# Fitting an antibody to a DtxR-family repressor

How does an antibody grip a surface where greasy and polar groups sit side by side? This site offered short hydrocarbon side chains, tyrosine rings and positive charges, spread over helices, a loop and nearby strands. Covering hydrocarbon is generally favorable, but burying a polar group without a partner carries a cost.

The target was an iron (metal) dependent repressor of the DtxR family from Eubacteriales, possibly a single domain of it: MHSNESAEDYLEAILVLGTKLPVVRSVDVSNELGYKKSSVSIAMKNLREKKYITMTDAGYIYLTEEGKKIAESVYERHQFFTNILQELGVSKEIASKDACRIEHVISQESFEAIKNHFKK

The starting binder was an antibody Fv: VH: QVQLVQSGAEVKKPGASVKVSCKASGYSFTLYWIGWFRQAPGQGLEWIGDIHLYFDEINYNEIFKGKATMTADTSTNTAYMELSSLRSEDTAVYYCSREGDNGTPEYWGQGTLVTVSS VL: DIQMTQRPDSLSASVGDRVTMSCKSSQSLYSSDYNINFLTWYQQKPGQPPKLLIYWASNRASGVPDRFSGSGSGTDFTFTISSLQPEDIATYYCQNQLNNRFTFGQGTKVEIK

The predicted pose of the binder on its target:
């Protein structure tokens, strides 16, 4: 369970960093997530083995098609729950923290049902 | 599919302001930079600035600081660019743009013609 | 500010011809940190927004035909249409985005003879 949440967090970070940086490197991920470089290095190896990312000889990280689909799904869930909680009166800080918790534990079926109910 | 739909053409007098809208669809609105550009008749493109809502970052071309204001409304997935103290040389087509995965402006709105005349 | 100068201002060619144009920047667009030349080529037809063709000097954007290519590094860049088609009539712009600042060349207009 923890390793799946960690994989999704890494993929989301790579996706978001890629919109700001020309290329994404392990140090960029470490800085974004606040994780140790050694932990990030192990995670990148695991994501490569799962075929969610590729890395060049220069250490540049790219999402595969499959990795990007996962990252985009996680990003959408995070933003949706953050926004809904804020609309219900939750502070931005708490809404973002709780959205992060919800996004990893909710099934795709339940997410789609909630999203359709709010029709945002 | 990524789509950016801008507000319609405007005719303004010198000294007025104009606010151009850019409604985004087909992607997570806050995830990518939205940039603003203009193109005067018969001329090339000029960068006004850009905004990234996830990072809460706003950048302006120095020549537009104090003249252009970029905002966004995440509830309607709409970006805005307001240009104040209009002059005749501000007559141009104004474009919004979303960056692609490589950080280069890839998706463009249809453009909004702003004409400033007395 | 990095100034971008395109040559020629306009050109005429026949369908099937190889078309080449240049873009020169006032400063190098090469980043050794990323090993990237931050130079982009756009196509723009009258009444339409720009269309991305080439990013990072030589990479074709998705869906862009193989006849379009870019090359060069540092301050000197070339854009080529290997076999001009009728639908390629447009103005072509180079764009710098080094350090996330955007400047454009004045454009090269391509016409059919």
């Amino acid at each position: 369970m923890h390793s799946n949440e960690s994989a999704e967090d890494y993929l989301e970070a790579i996706l978001v960093l890629g919109t700001k940086l020309p290329v994404v490197r392990s140090v960029d991920v470490s800085n974004e997530l606040g994780y140790k470089k050694s932990s990030v290095s192990i995670a990148m190896k695991n994501l490569r083995e799962k075929k969610y990312i590729t890395m060049t000889d220069a250490g540049y990280i790219y999402l595969t098609e499959e990795g990007k689909k996962i990252a985009e799904s996680v990003y959408e869930r995070h933003q949706f729950f953050t926004n809904i909680l804020q609309e219900l009166g939750v502070s931005k800080e708490i809404a973002s923290k709780d959205a992060c918790r919800i996004e990893h534990v909710i099934s795709q079926e339940s997410f789609e049902a909630i999203k359709n109910h709010f029709k945002k | 599919q990524v789509q950016l739909v801008q507000s319609g053409a405007e005719v303004k007098k010198p000294g007025a302001s104009v606010k151009v809208s850019c409604k985004a669809s087909g992607y997570s609105f806050t995830l990518y930079w939205i940039g603003w550009f203009r193109q005067a008749p018969g001329q090339g493109l000029e960068w006004i600035g850009d905004i990234h809502l996830y990072f809460d970052e706003i950048n302006y071309n120095e020549i537009f600081k104090g003249k252009a204001t970029m905002t966004a409304d995440t509830s309607t997935n709409t970006a805005y660019m307001e240009l104040s103290s209009l002059r005749s040389e501000d007559t141009a087509v104004y474009y919004c743009s979303r960056e692609g995965d490589n950080g280069t402006p890839e998706y463009w709105g249809q453009g909004t013609l702003v004409t400033v005349s007395s | 500010d990095i100034q971008m100068t395109q040559r020629p201002d306009s050109l005429s060619a026949s369908v099937g011809d190889r078309v080449t144009m240049s873009c020169k920047s006032s400063q190098s667009l090469y980043s050794s940190d990323y090993n990237i030349n931050f130079l982009t080529w756009y196509q723009q037809k009258p009444g339409q927004p720009p269309k991305l063709l080439i990013y990072w000097a030589s990479n074709r954007a998705s869906g862009v035909p193989d006849r379009f290519s870019g090359s060069g590094s540092g301050t000197d860049f070339t854009f080529t249409i290997s076999s001009l088609q009728p639908e390629d009539i447009a103005t072509y712009y180079c764009q710098n985005q080094l350090n996330n600042r955007f400047t454009f060349g004045q454009g090269t207009k391509v016409e059919i003879k």

All structures and mutation effects here were computed rather than measured. Numbering runs sequentially along each chain. Binder residues are marked heavy or light, and unmarked residues belong to the target.

At the outset, the heavy chain's CDR-H1 and CDR-H2 loops covered helical residues Leu15, Val16, Thr19, Lys20 and Tyr75, while the light chain's CDR-L1 met Pro22 and Val23 in the loop. A script chose the mutations, and each mutant was compared with the reference, the best design up to that point.

## Heavy Trp33 to Tyr

The first mutant changed heavy Trp33, in CDR-H1, to Tyr, and the prediction was enhanced binding. Tryptophan had hydrogen-bonded to the backbone of Thr19, whereas tyrosine only grazed Thr19 and Lys20. The contacts did not explain the gain, though a smaller ring may have fitted more easily. This mutant became the reference.

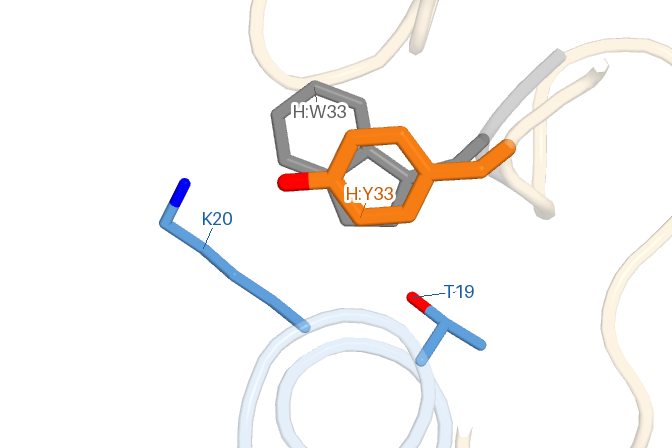
Heavy Trp33 to Tyr beside Thr19 and Lys20, with the old side chain gray, the new one orange and target residues blue. Only one of the repeated predictions is pictured each time, with dashes for its possible hydrogen bonds; the discussion ignores those that don't recur across predictions.

## Heavy Tyr32 to Lys

With heavy Tyr32 changed to Lys, predicted binding was greatly reduced. This CDR-H1 ring had rested against Thr19, and the mutant could not be placed reliably on the target. A flexible, charged chain was probably a poor substitute for a flat packing surface.

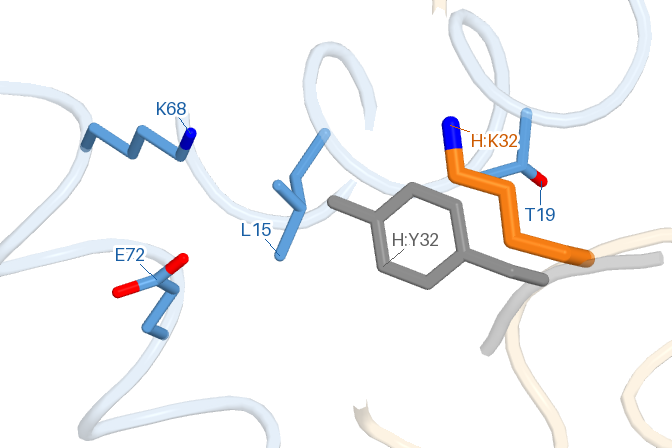
Heavy Tyr32 to Lys with Leu15, Thr19, Lys68 and Glu72.

## Heavy Leu31 to Tyr

When heavy Leu31 became Tyr, modelled binding weakened sharply. The leucine had nestled among Leu15, Val16, Thr19 and Tyr75, with its backbone hydrogen-bonded to Thr19. No convincing complex emerged with tyrosine, suggesting that this largely hydrophobic spot lacked room for a long, polar-tipped ring.

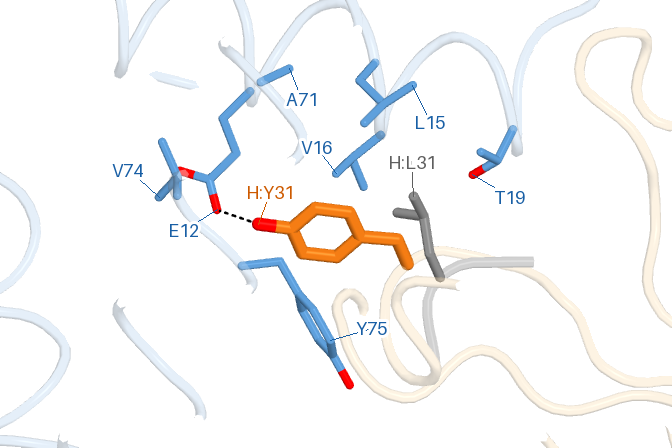
Heavy Leu31 to Tyr among residues including Leu15, Val16, Thr19 and Tyr75.

## Heavy Glu57 to Arg

Changing heavy Glu57 to Arg made predicted binding deteriorate severely. The CDR-H2 glutamate had formed a salt bridge with Lys20. Arginine presumably turned that attraction into repulsion, and the binder's position became uncertain.

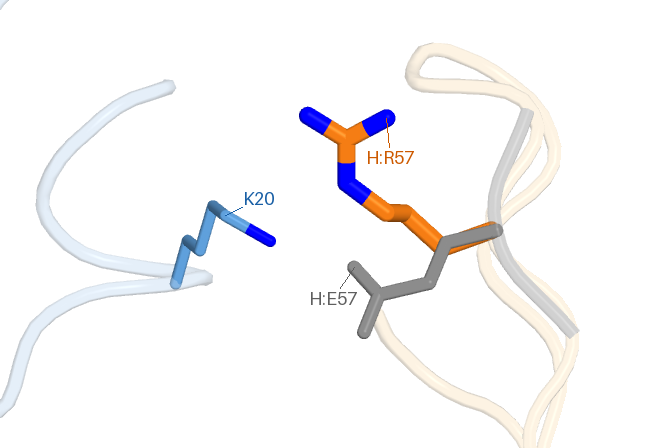
Heavy Glu57 to Arg near Lys20, with the mutant laid onto the earlier design's pose.

## Light Tyr34 to Phe

The interface with light Tyr34 changed to Phe was likely worse than the reference's. Both CDR-L1 rings lay against Pro22 and Val23, and both residues used their backbone to hydrogen-bond to Tyr60. The hydroxyl apparently contributed something these contacts did not reveal.

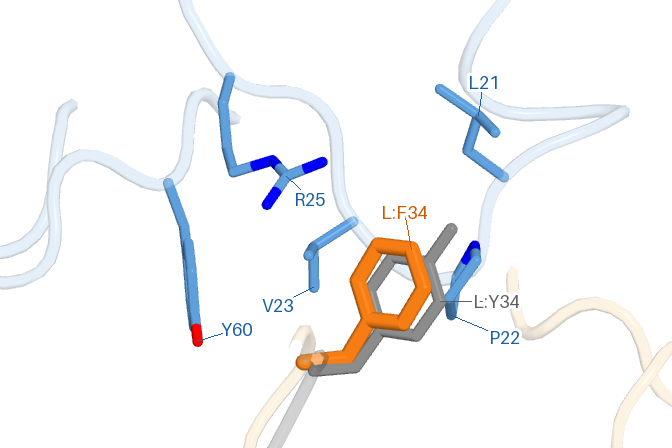
Light Tyr34 to Phe with Pro22, Val23, Arg25 and Tyr60.

## Heavy Glu57 to Gln

For heavy Glu57 to Gln, the predicted call was reduced binding. The salt bridge to Lys20 dwindled to a glancing touch, and heavy Thr30 lost a hydrogen bond to Gln79. Glutamine has nearly the shape of glutamate, so charge probably mattered: removing it hurt, and reversing it had hurt more.

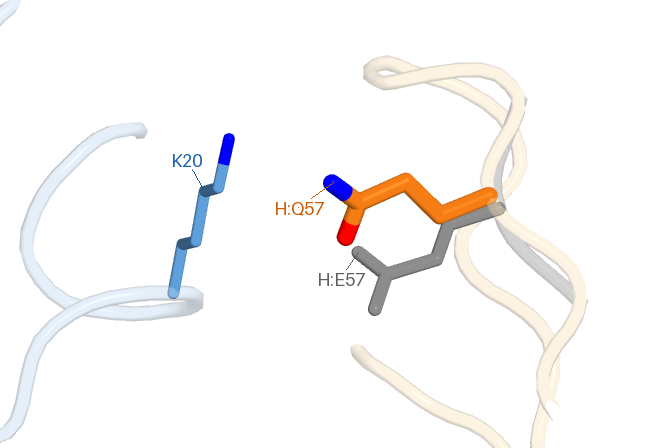
Heavy Glu57 to Gln beside Lys20.

## Light Tyr34 to Asp

With Asp in place of light Tyr34, binding was expected to fall steeply. The ring that had covered Pro22 and Val23 was gone, and no dependable pose remained. A short, charged side chain likely suited that hydrocarbon surface far less than even phenylalanine had.

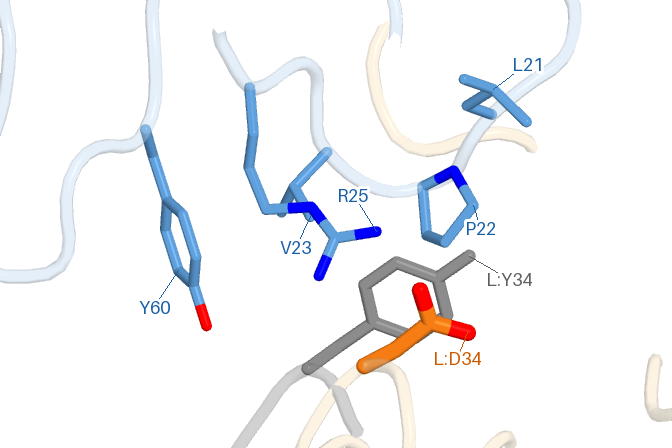
Light Tyr34 to Asp with Pro22, Val23, Arg25 and Tyr60.

## Heavy Ser28 to Asn, Ile58 to Thr, Asp101 to Asn and Pro105 to Gly

When heavy Ser28 to Asn, Ile58 to Thr, Asp101 to Asn and Pro105 to Gly were introduced together, predicted binding improved. Heavy Asn28 leaned on Tyr75 as serine had, and heavy positions 58 and 105 made no lasting target contact before or after.

The visible change was in CDR-H3, where heavy Asp101 had paired with Lys68 and its replacement settled against Gly18. A neutral amide may have suited the exposed backbone there, but no single mutation could take the credit. All four entered the reference.

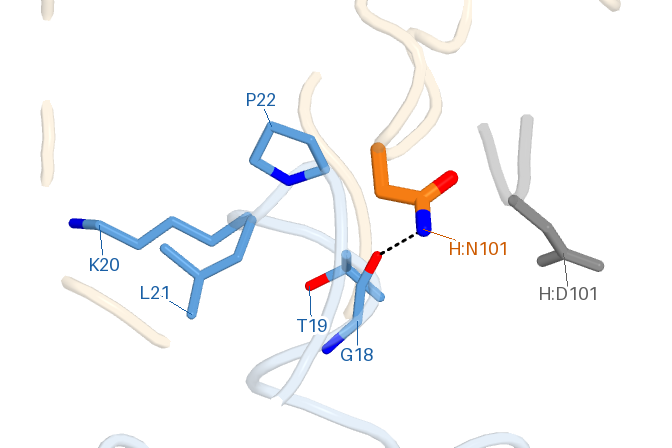
Heavy Asp101 to Asn near Gly18 through Pro22, with the old binder laid onto the new pose.

## Heavy Thr30 to Val and Gly100 to Asn, light Tyr34 to Val and Phe38 to Tyr

Combining heavy Thr30 to Val and Gly100 to Asn with light Tyr34 to Val and Phe38 to Tyr made modelled binding much worse. Heavy Thr30 had hydrogen-bonded to Tyr75, heavy Gly100 had skimmed Thr19, and both light-chain rings had touched Pro22. The mutant had no trustworthy placement. Losing a hydroxyl, shrinking a ring or crowding the glycine's space could each have contributed.

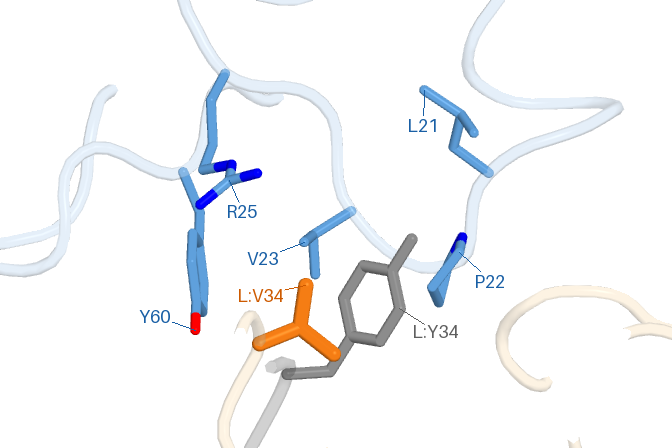
Light Tyr34 to Val with Pro22, Val23, Arg25 and Tyr60.

## Heavy Tyr33 to Phe

Heavy Tyr33 to Phe gave an interface that was likely about equal to the reference's. Tyrosine had only brushed Thr19 and Lys20, while phenylalanine packed against Lys20. The hydroxyl seemed dispensable here, but with no clear gain, tyrosine stayed.

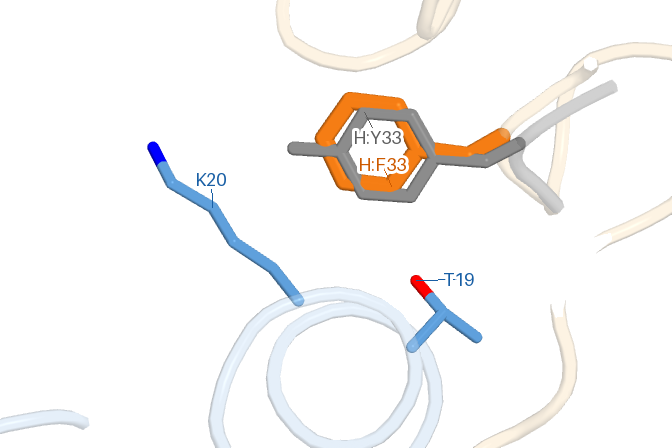
Heavy Tyr33 to Phe beside Thr19 and Lys20.

## Heavy Tyr33 to Trp

Returning heavy Tyr33 to Trp drew a prediction of reduced binding. The hydrogen bond to the Thr19 backbone reappeared, and light Trp56 gained contact with Val23, yet these did not translate into a better design. All three residues tried here fitted the idea that this position preferred a single ring.

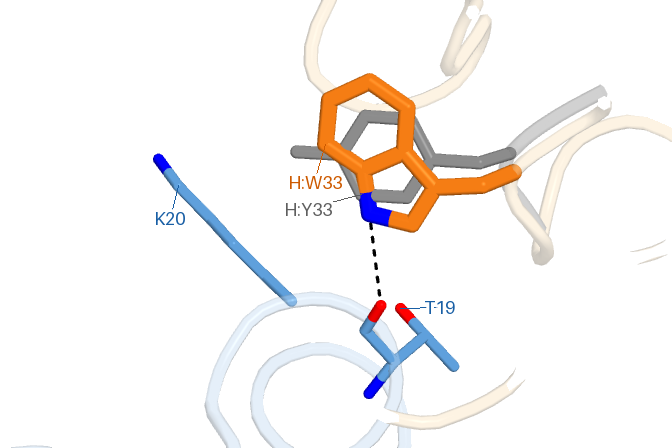
Heavy Tyr33 to Trp beside Thr19 and Lys20.

## Heavy Asn28 to Ala, Phe55 to Leu and Asn101 to Leu, light Tyr34 to Gln

With heavy Asn28 to Ala, Phe55 to Leu and Asn101 to Leu applied alongside light Tyr34 to Gln, predicted binding dropped drastically. The original residues had touched, respectively, Tyr75, Val16 and Lys20, Gly18, and Pro22 and Val23. No credible arrangement replaced those contacts. The blame could not be divided, although every mutant lacking a ring at light 34 had now fared very badly.

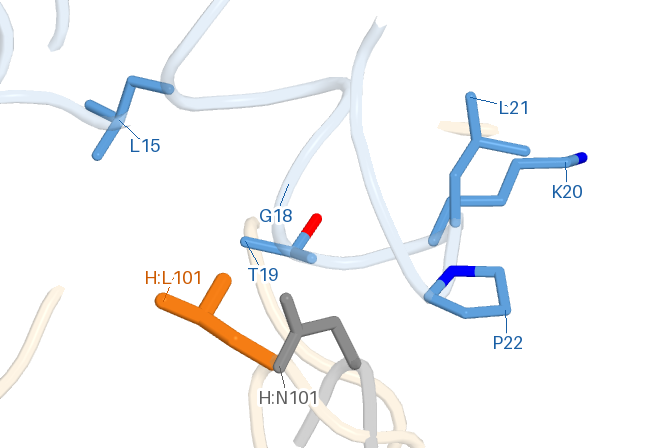
Heavy Asn101 to Leu near Leu15 and Gly18 through Pro22, with the mutant laid onto the earlier design's pose.

## Heavy Tyr54 to His and Phe55 to Tyr, light Tyr34 to Phe and Phe38 to Ser

When heavy Tyr54 to His and Phe55 to Tyr joined light Tyr34 to Phe and Phe38 to Ser, computed binding weakened. The first three replacements kept their packing partners. Heavy His54 even added a hydrogen bond to Tyr75, and heavy Asn101 gained others to the backbone of Leu21 and Pro22. Light Ser38, however, no longer reached Pro22. That gap may have outweighed the new bonds, together with light Phe34, which had already been unfavorable alone.

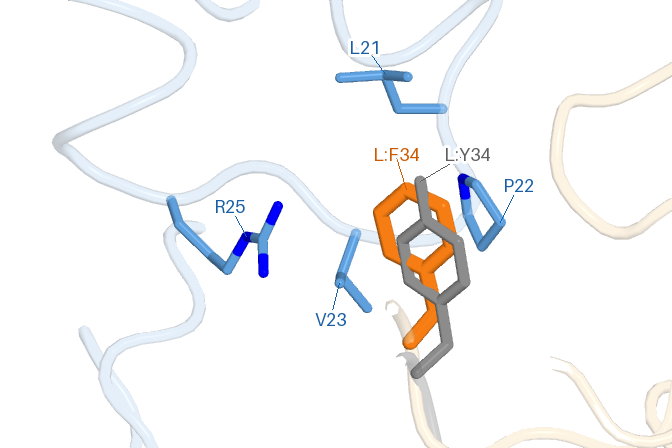
Light Tyr34 to Phe with Leu21, Pro22, Val23 and Arg25.

## Heavy Tyr54 to His, Phe55 to Leu and Asn101 to Gln, light Phe38 to Leu

With heavy Tyr54 to His, Phe55 to Leu and Asn101 to Gln, plus light Phe38 to Leu, predicted binding fell below the reference's. Heavy His54 hydrogen-bonded to Tyr75 and heavy Leu55 held Lys20, but both left Val16. Heavy Gln101 stayed on Gly18, while light Leu38 lost Pro22. New light-chain contacts with Val23 and Arg25 apparently could not offset the thinner hydrophobic cover.

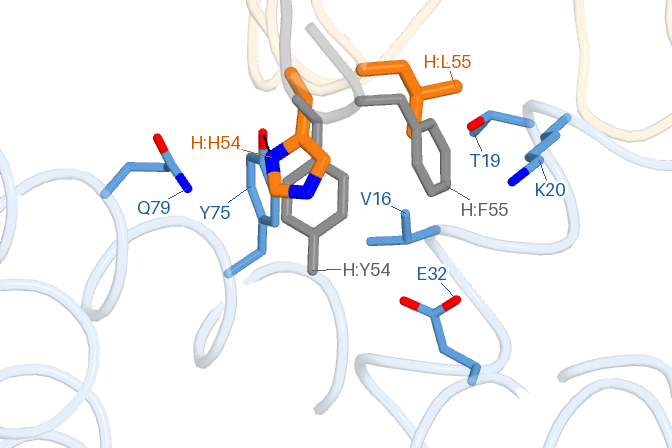
Heavy Tyr54 to His and Phe55 to Leu with residues including Val16, Lys20 and Tyr75.

## Heavy Leu31 to Ile, Tyr33 to Trp, Tyr54 to Trp and Asn101 to Ala

Heavy Leu31 to Ile, Tyr33 to Trp, Tyr54 to Trp and Asn101 to Ala together gave a likely poorer interface. Heavy Ile31 preserved leucine's contacts, and heavy Trp54 extended beyond Val16 and Tyr75 to Glu12 and His78. Heavy Trp33 only grazed Thr19 and Lys20, and heavy Ala101 traded packing on Gly18 for faint touches from there to Pro22. Heavy Trp33 was a plausible contributor, having been unfavorable alone, but the other effects could not be separated.

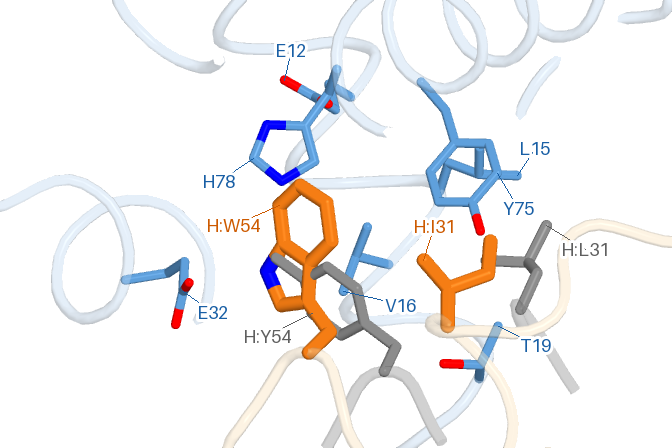
Heavy Leu31 to Ile and Tyr54 to Trp with residues including Glu12, Val16, Tyr75 and His78.

## Heavy Thr104 to Gln

For heavy Thr104 to Gln, the predicted call was enhanced binding. Neither residue made sustained contact with the target. Elsewhere, heavy Asn101 exchanged packing on Gly18 for a hydrogen bond to the Leu21 backbone, heavy Tyr33 settled onto Lys20, and light Trp56 met Val23. The effect was presumably indirect, perhaps through the shape of CDR-H3. This mutant became the reference.

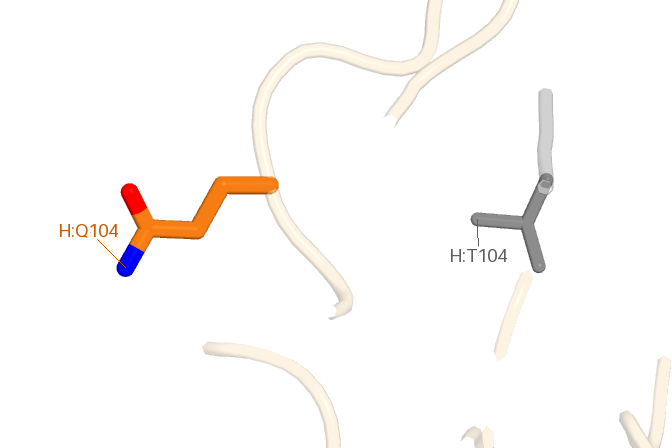
Heavy Thr104 to Gln, with the old binder laid onto the new pose and no target residue close enough to draw.

## The final design

That last mutant was the best overall: VH: QVQLVQSGAEVKKPGASVKVSCKASGYNFTLYYIGWFRQAPGQGLEWIGDIHLYFDETNYNEIFKGKATMTADTSTNTAYMELSSLRSEDTAVYYCSREGNNGQGEYWGQGTLVTVSS VL: DIQMTQRPDSLSASVGDRVTMSCKSSQSLYSSDYNINFLTWYQQKPGQPPKLLIYWASNRASGVPDRFSGSGSGTDFTFTISSLQPEDIATYYCQNQLNNRFTFGQGTKVEIK

It carried heavy Ser28 to Asn, Trp33 to Tyr, Ile58 to Thr, Asp101 to Asn, Thr104 to Gln and Pro105 to Gly, with the light chain unchanged. Its predicted binding far exceeded the starting design's, although confidence in the modelled interface was only moderate.

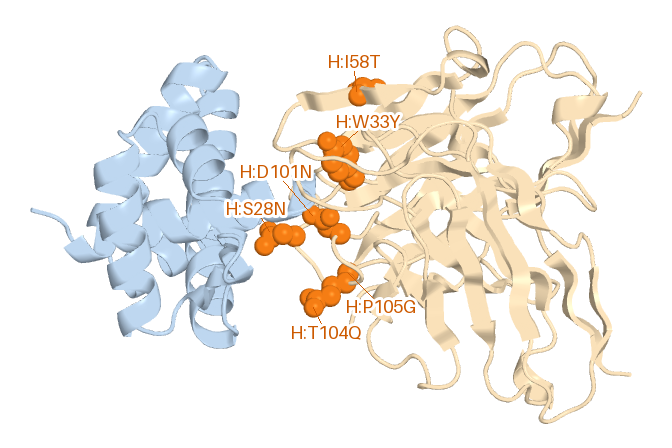
The final complex, with the target pale blue, the binder pale orange and side chains differing from the start as orange spheres.

## What this target wants

On the helices, the predictions favored a compact aliphatic residue at heavy 31, lodged among Leu15, Val16, Thr19 and Tyr75. They favored tyrosine at heavy 32 against Thr19, a single aromatic ring at heavy 33, and a negative charge at heavy 57 facing Lys20. Heavy Thr30 and His52 supplied hydrogen bonds to Tyr75 and Thr19, though neither was tested alone.

Along the loop, they favored light Tyr34 over Pro22 and Val23. Evidence from combined mutations also supported light Phe38 on Pro22, rings at heavy 54 and 55 over Val16, and heavy Asn101, which ended up hydrogen-bonded to the backbone of Gly18 and Leu21. Heavy Gln104 appeared to help without touching the target.

The predictions argued against a bulky ring at heavy 31, lysine at heavy 32, tryptophan at heavy 33, a neutral or positive residue at heavy 57, and every replacement tried at light 34. They favored hydrophobic cover and matched charge over extra hydrogen bonds gained at the expense of fit.